Ranking antibody Fv variants against a Rhizobiaceae lysozyme

The target is a lysozyme from Rhizobiaceae: MAINSASEQLIKSFEACKLTCYADAIGVPTIGWGTTKGLKKSDIGKKTITQSEADRLFSRDVAQFEKAVLGLVKVPLTPNQFGALVSFTYNCGSANLAASTLLKKVNAKDFAGAANEFARWNKAGGQVLAGLTRRRAAEATLFATP

The starting Fv, numbered sequentially along each chain: VH: QVQLQESGPGLVKPSETLSLTCTVSGFSISYNEWHWVRQAPGKGLEWLGVIITANIAIYNTPFTSRLTISVDTSKNQFSLKLSSVTAADTAVYYCARMKDDVFDHWGQGTLVTVSS VL: EIVLTQSPDFQSVTPKEKVTITCRASQSVGKDLHWYQQKPDQSPKLLIKHASTLESGIPSRFSGSGSGTDFTLTINSLEAEDAATYYCQQVLGLPLTFGQGTKLEIK

Folding the sequences together gives this model.
């Protein structure tokens, strides 16, 4: 199962796309929608890709999170529910989804309760981040949309 | 250079729907976040909501029943519809781009008067 | 809802003076507090982002400080063109909110 267009747009609205390789916050060479595989520090400022190639790398990179969600969820999901969980997992990681009350409520078919759990995941390094607040609200909205 | 421009009728009758469009040039509306903010005459700024994707918007609580924000990626535009308007909805309406959690670009604003 | 309270509401100031405007949040917003300038009949313009970072193209006489709940916008050596209304904005919580504004006029 692959994420729908609405879910892809949601992820891309919160992720930056850079067509020239850059160093992320900890110095890792990064390009496109957050791809790090196959890059060297010497690529920073020098290697470029097209938008089309960035989008292809995105689709490849998102597949691991699609698989993680499919492996953890034990109930049928709508395309919007699936995409919201993939967006969450893309940002927060599969280990966090696996341990979450969000997942427990999804697997209990408590979808209204699950939608309310996204907001709890608004921190990085112990600090609430504004970008995470809006992202979690957007994911919850997508999850609740039939 | 990124530019935003609001357009729409400047006069709306009470109980009808206020409808505005923001045209974005110099940047694709498919990225970042696109917001509506309003300012009643002589008053402060009020956030109305944001459109994230074609199907995902977040609204300020008082407006959840009356406000719809939508996007047309083919025209690089996003729009606001506010139903059942009253004189309290008379304001200058701004569209704005949020990038890195800040409003870095604003439209010039358009005054909408609700005439009773 | 996070309420932002600015002080003062209005201030008449002399050119070359130092001006301080405060913004107090009803709960912590970390550094997710921005300052905007709005001149009459114009749209708001970003001045200070993330509490203390000066936006590109903004004169260095503007500065911002603070974190958590208490924030300050400072204008060192006020210029006539700085007559405007100034708004703080928080983006940590939903809904996004603005302070009520501080109007500066030149004596």
């Amino acid at each position: 199962m692959a994420i729908n267009s609405a879910s892809e747009q949601l992820i891309k609205s919160f992720e930056a796309c850079k067509l020239t390789c850059y160093a992320d916050a900890i110095g890792v060479p990064t390009i496109g929608w957050g791809t790090t595989k196959g890059l060297k520090k010497s690529d920073i400022g020098k290697k470029t890709i097209t938008q089309s190639e960035a989008d292809r790398l995105f689709s490849r990179d998102v597949a691991q999170f699609e698989k993680a969600v499919l492996g953890l969820v034990k109930v049928p999901l709508t395309p919007n529910q699936f995409g919201a969980l993939v967006s969450f997992t893309y940002n927060c990681g599969s280990a966090n989804l696996a341990a979450s009350t969000l997942l427990k409520k999804v697997n209990a078919k408590d979808f209204a309760g699950a939608a309310n759990e996204f907001a709890r995941w608004n921190k990085a390094g112990g600090q609430v981040l504004a970008g995470l607040t809006r992202r979690r609200a957007a994911e919850a909205t997508l999850f609740a949309t039939p | 250079q990124v530019q935003l421009q609001e357009s729409g009728p400047g006069l709306v009758k009470p109980s009808e729907t206020l409808s505005l469009t923001c045209t974005v040039s110099g940047f694709s509306i498919s990225y970042n976040e696109w917001h509506w903010v309003r300012q009643a005459p002589g008053k402060g700024l009020e956030w109305l909501g944001v459109i994230i994707t074609a199907n995902i918007a977040i609204y300020n609580t008082p407006f959840t029943s009356r406000l719809t924000i939508s996007v047309d990626t083919s025209k690089n535009q996003f729009s606001l519809k506010l139903s059942s308007v009253t004189a309290a909805d008379t304001a200058v309406y701004y569209c704005a781009r949020m990038k890195d959690d800040v409003f870095d670009h604003w439209g010039q604003g358009t005054l909408v008067t609700v005439s009773s | 809802e996070i309420v932002l309270t600015q002080s003062p509401d209005f201030q008449s100031v002399t050119p070359k003076e130092k001006v301080t405007i405060t913004c107090r949040a009803s709960q912590s917003v970390g550094k997710d507090l921005h300052w905007y300038q709005q001149k009459p009949d114009q749209s708001p313009k970003l001045l200070i982002k993330h509490a203390s970072t000066l936006e590109s193209g903004i004169p260095s006489r503007f500065s911002g400080s603070g974190s958590g709940t208490d924030f300050t916008l400072t204008i060192n050596s006020l210029e006539a063109e700085d007559a405007a209304t100034y708004y703080c904005q928080q983006v940590l919580g939903l809904p996004l909110t603005f302070g009520q504004g501080t109007k500066l006029e030149i004596k």

All structures and binding changes here come from a model's predictions of each variant's interface, not from measurement.

The first candidate, VH T53A, gives a large predicted gain and becomes the best design so far. In CDR-H2, threonine rests against Q9 and L10 on a target helix. Alanine keeps Q9, while VH I52 picks up target S13 and VH A54 reaches target A6. The smaller side chain probably lets the loop settle closer to the helix.

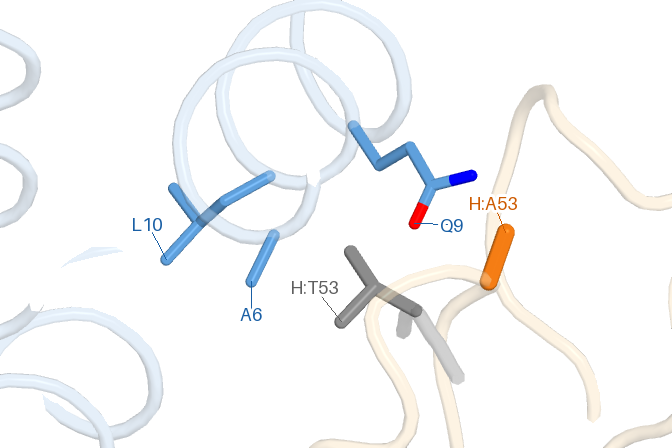
VH T53A, with the old side chain in gray, the new in orange and target A6, Q9 and L10 in blue. Each close-up shows one of several predicted models, with close polar atoms joined by dashes; a bond that most other predictions lack is treated as absent in the text.

Adding VH Y31F, VH I56L and VL D32E is expected to hurt. Phenylalanine still meets target W33, but leucine trades target A138 and T141 for L10, and the longer glutamate only grazes target A130, where aspartate sat snugly. Either packing change could be responsible.

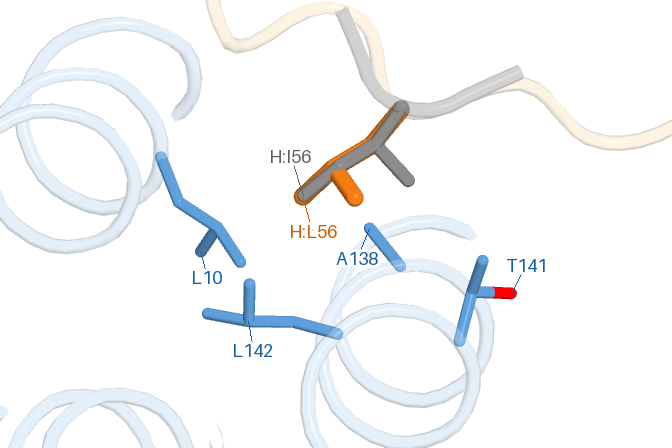
VH I56L beside target L10, A138, T141 and L142.

With VH A53Q, predicted affinity decreases sharply. Glutamine lies against target S13 instead of Q9, and neighboring VH I52 loses target L10 and S13. There seems to be too little room for a long side chain here.

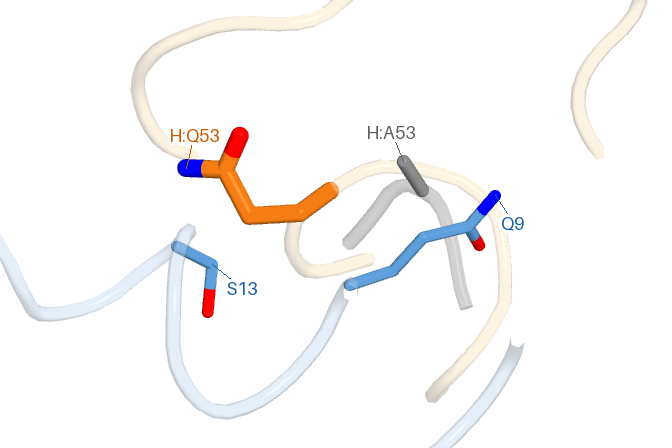
VH A53Q with target Q9 and S13.

VH I56P is strongly disfavored by the calculation. Isoleucine covers target A138, T141 and L142, whereas proline meets T141 and T145, and VH A54 loses target A6. VH N55 gains a hydrogen bond to the backbone of that same A6, but this apparently cannot make up for the lost nonpolar packing.

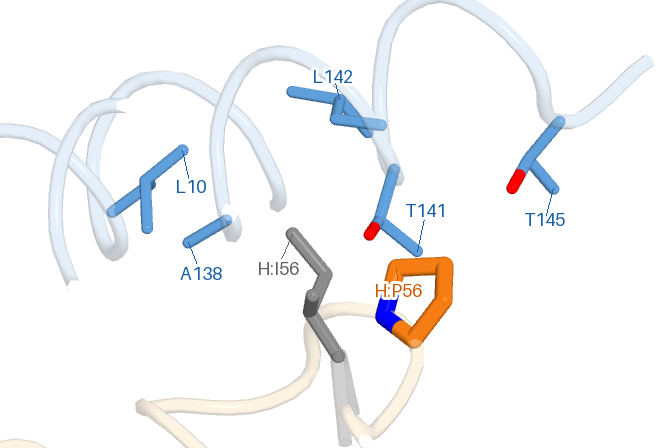
VH I56P near target A138, T141, L142 and T145.

VH A53S comes out level in the prediction, so alanine stays. Serine only brushes target Q9 and S13, yet does about as well. Set beside threonine and glutamine, this suggests that size matters more than polarity at this position.

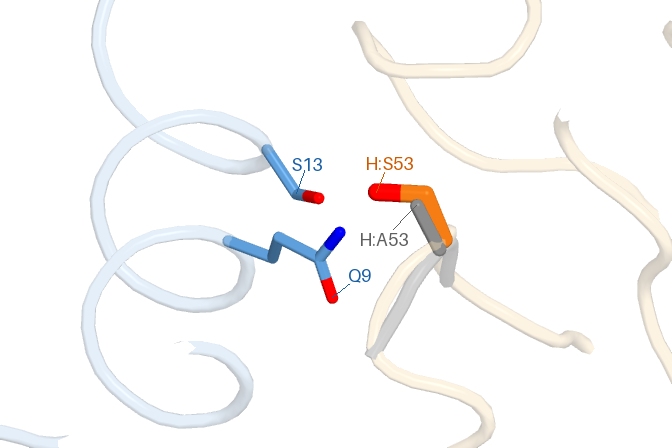
VH A53S beside target Q9 and S13.

The next candidate combines VH N32S, E33D and I52Y, and predicted affinity hardly moves. Serine gives up a backbone hydrogen bond with target S13. Aspartate preserves the salt bridge to target R134 but loses F14, while tyrosine keeps target L10 and F14 and exchanges S13 for A138. Gains and losses may cancel, and the set is not kept.

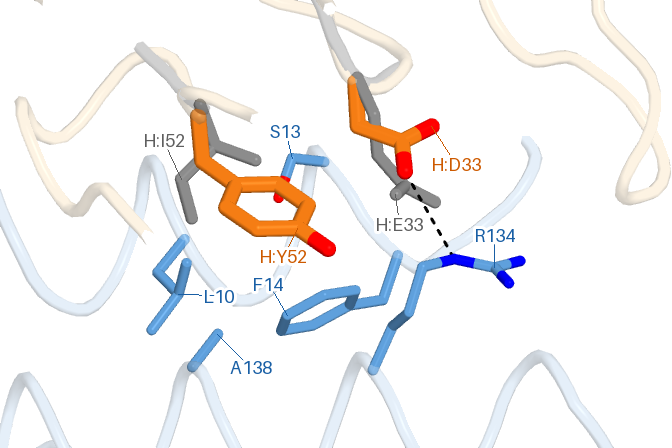
VH I52Y and E33D with target L10, S13, F14, R134 and A138.

Together, VH A54P, VH I56V and VL G30N come out ahead in the prediction, and all three join the best design so far. Proline and valine touch the same target residues as their predecessors, and VH I52 gains a backbone hydrogen bond to target S13. In CDR-L1, where glycine had no consistent partner, asparagine leans on target Q127 and hydrogen-bonds to the backbone of V128. That new anchor is a plausible cause, as is a stiffer CDR-H2, but the effects cannot be separated.

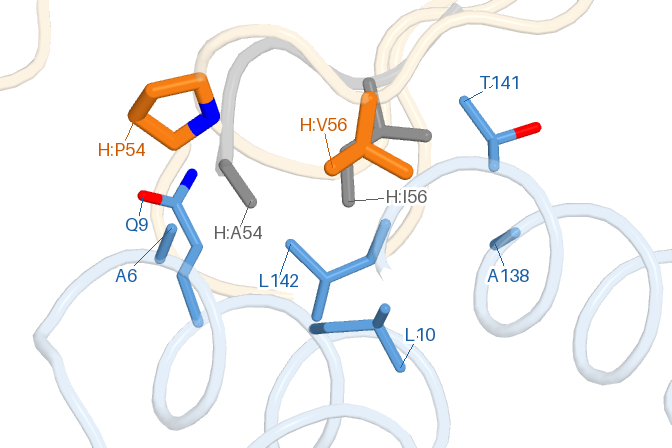
VH I56V and A54P among target A6, Q9, L10, A138, T141 and L142.

On this new background, VH Y31T is neutral in the calculation. Threonine in CDR-H1 contacts target K12 and W33 just as tyrosine does, so the aromatic ring looks dispensable. Tyrosine remains in place.

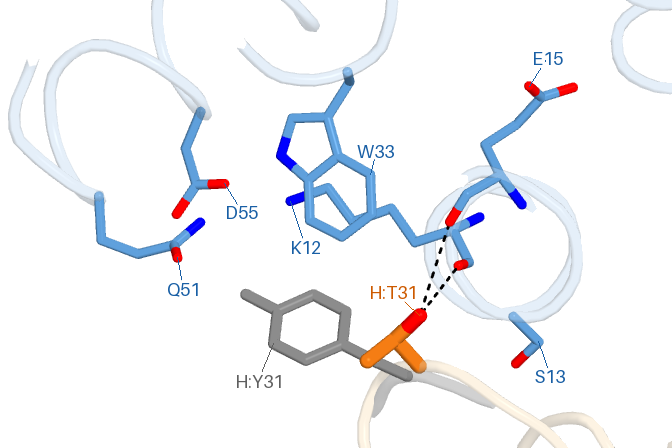
VH Y31T near target K12, S13 and W33.

Pairing VH Y31F with VH M98F brings a predicted loss. VH F31 keeps target W33 but lets go of K12, while F98 in CDR-H3 lies against target R134 as methionine did. Elsewhere, VH A53 loses target A6 and VL D32 loses target A130. A rigid ring may fit beside the arginine less easily than flexible methionine, though neither mutation is tested alone.

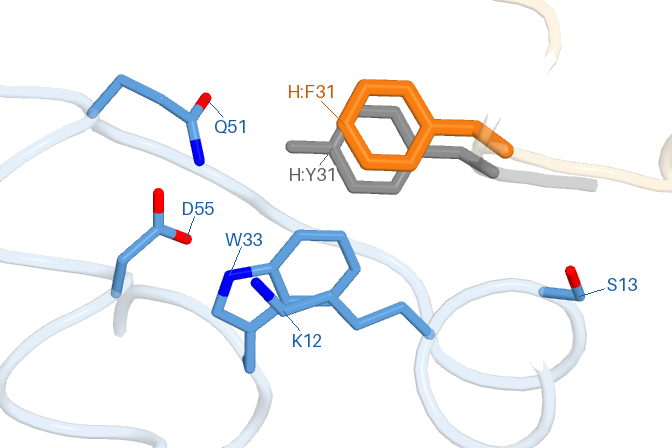
VH Y31F alongside target K12, W33 and Q51.

A candidate carrying VH S30W, VH Y31W and VL L94H falls far behind in the prediction. Beforehand, VH S30 touches target Q9, VH Y31 meets target K12 and W33, and VL L94 rests on target T133 and R134. The model cannot place the mutant reliably, so there are no new contacts to interpret. Crowding by adjacent tryptophans and loss of the leucine's fit are only guesses.

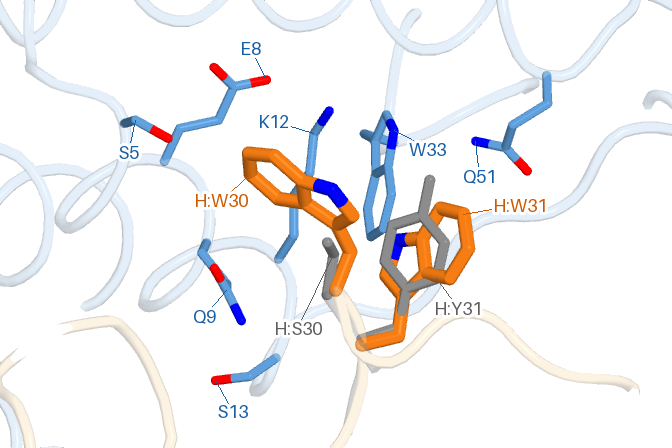
VH Y31W and S30W with target Q9, K12, S13 and W33.

VH S30N with VH Y31A is expected to make little difference, and neither is carried forward. Asparagine skims target Q9, K12 and S13, and alanine still reaches target W33 while losing K12. Since these lighter contacts cost little, this part of CDR-H1 probably contributes only modestly.

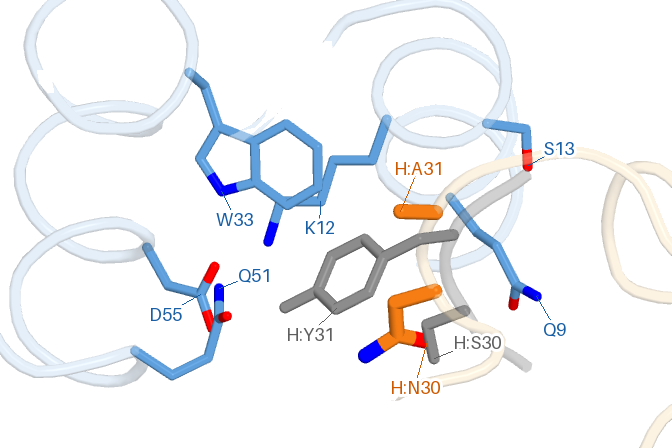
VH Y31A and S30N near target Q9, K12, S13 and W33.

Predicted affinity decreases when VH Y31G, VH N32Q and VL V91T are combined. Glycine has no side chain to lay against target K12 and W33, though it takes over the backbone-to-backbone hydrogen bond that VH N32 made with target S13. VL position 91 stays at the fringe of target A130 and R134. Lost packing or a floppier CDR-H1 could explain the result, but no single mutation can be blamed.

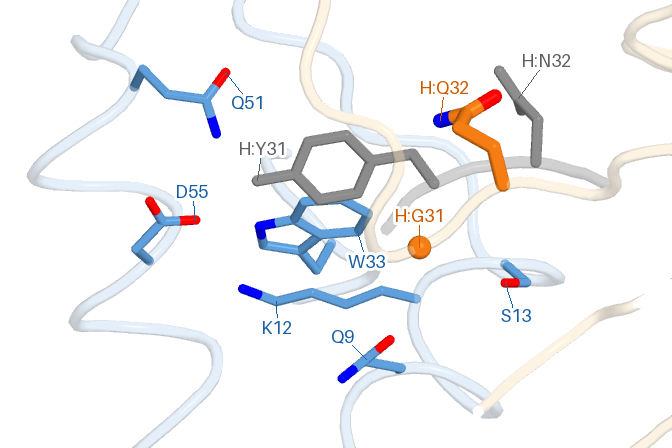
VH Y31G and N32Q beside target Q9, K12, S13 and W33.

VH N55Y plus VL N30L produces a large predicted loss. Neither new side chain holds a stable contact. VH N55 was only glancing off target T141 and T145, but VL N30 was engaging target Q127 and V128, and leucine's side chain cannot form a hydrogen bond. The whole Fv shifts, taking VH Y31 off target W33 and VH E33 off target F14. The missing VL anchor may be the cause, or the bulky tyrosine may force the move.

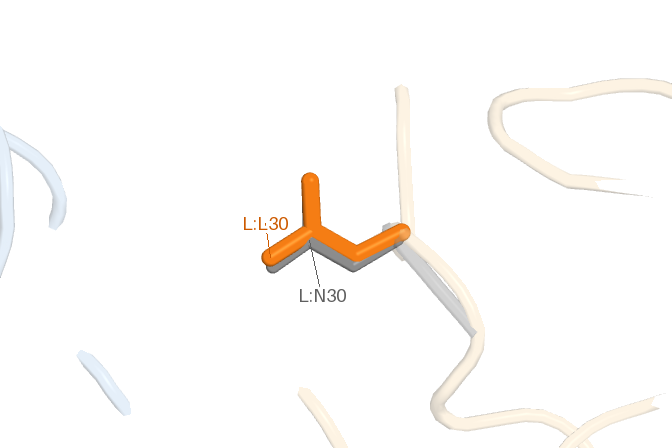
VL N30L, with the old binder laid onto the new pose and no target residue near enough to draw.

VH Y31I leaves predicted affinity essentially unchanged, so tyrosine stays. Isoleucine holds target W33 and drops K12, which suggests that the K12 contact matters little.

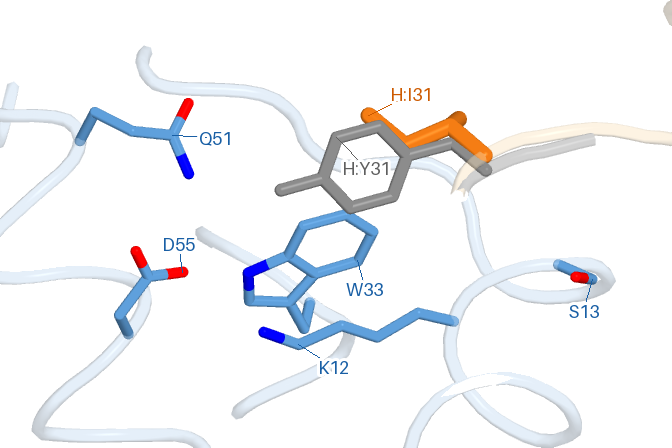
VH Y31I with target K12, S13 and W33.

VH N32Q together with VH I58N is favored by the calculation, and both are kept. Glutamine loses the backbone hydrogen bonding to target S13. In CDR-H2, asparagine keeps target A137 and trades packing on A138 for a hydrogen bond to T141. An amide suits that threonine's hydroxyl and seems the likelier source of the gain, although the mutation is never isolated. VH Y31 and P54 also gain target Q9.

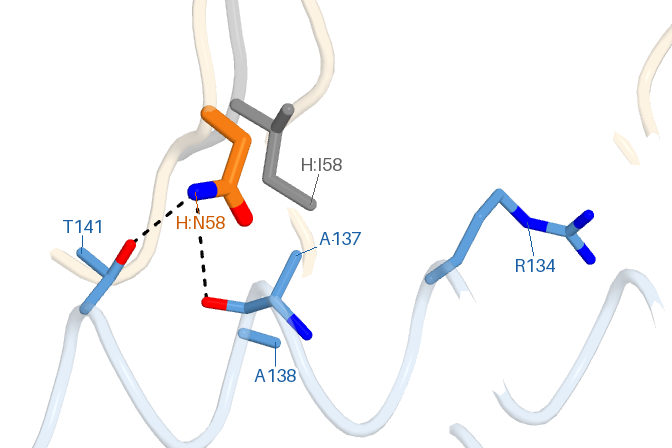
VH I58N next to target R134, A137, A138 and T141.

This candidate is the best overall, far ahead of the start in the prediction and with a confidently modelled interface. It carries VH N32Q, T53A, A54P, I56V and I58N, plus VL G30N.

Its sequence: VH: QVQLQESGPGLVKPSETLSLTCTVSGFSISYQEWHWVRQAPGKGLEWLGVIIAPNVANYNTPFTSRLTISVDTSKNQFSLKLSSVTAADTAVYYCARMKDDVFDHWGQGTLVTVSS VL: EIVLTQSPDFQSVTPKEKVTITCRASQSVNKDLHWYQQKPDQSPKLLIKHASTLESGIPSRFSGSGSGTDFTLTINSLEAEDAATYYCQQVLGLPLTFGQGTKLEIK

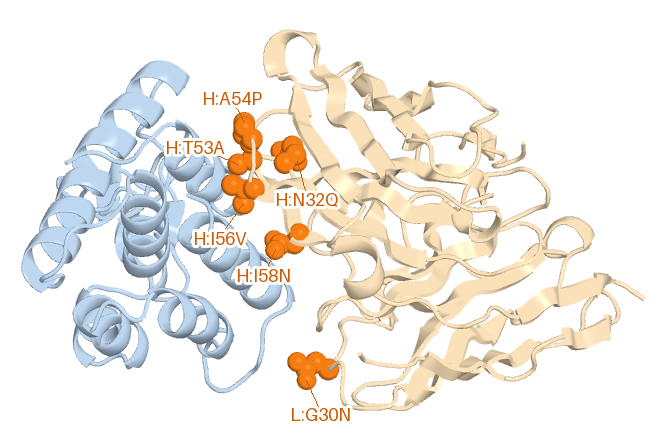
The final complex, with the target in pale blue, the binder in pale orange and side chains that differ from the start as orange spheres.

Against this target, the predictions favor a compact CDR-H2 fitted to the helices bearing Q9 and A138. The clearest preference is for a small residue, alanine or serine, at VH 53. VH 56 does well with valine or isoleucine against target L142, and VH 52 with a sizeable hydrophobic side chain on target F14. Proline at VH 54 and hydrogen-bonding asparagines at VH 58 and VL 30 are favored too, though only as parts of combinations.

Target R134 is held by salt bridges from VH E33 and D101 and flanked by nonpolar VH M98 and VL L94, while VL L92 covers target V128 to A130. That arrangement argues for keeping the acids and aliphatic side chains, although none is varied alone. VH 31 is more forgiving, accepting tyrosine, threonine, isoleucine or alanine against target W33.

The predictions argue most directly against threonine or glutamine at VH 53 and proline at VH 56. With less certainty about the culprit, they also disfavor combinations that put tryptophans at VH 30 and 31, put glycine or phenylalanine at VH 31, add rings at VH 55 or 98, or replace the VL 30 amide with leucine.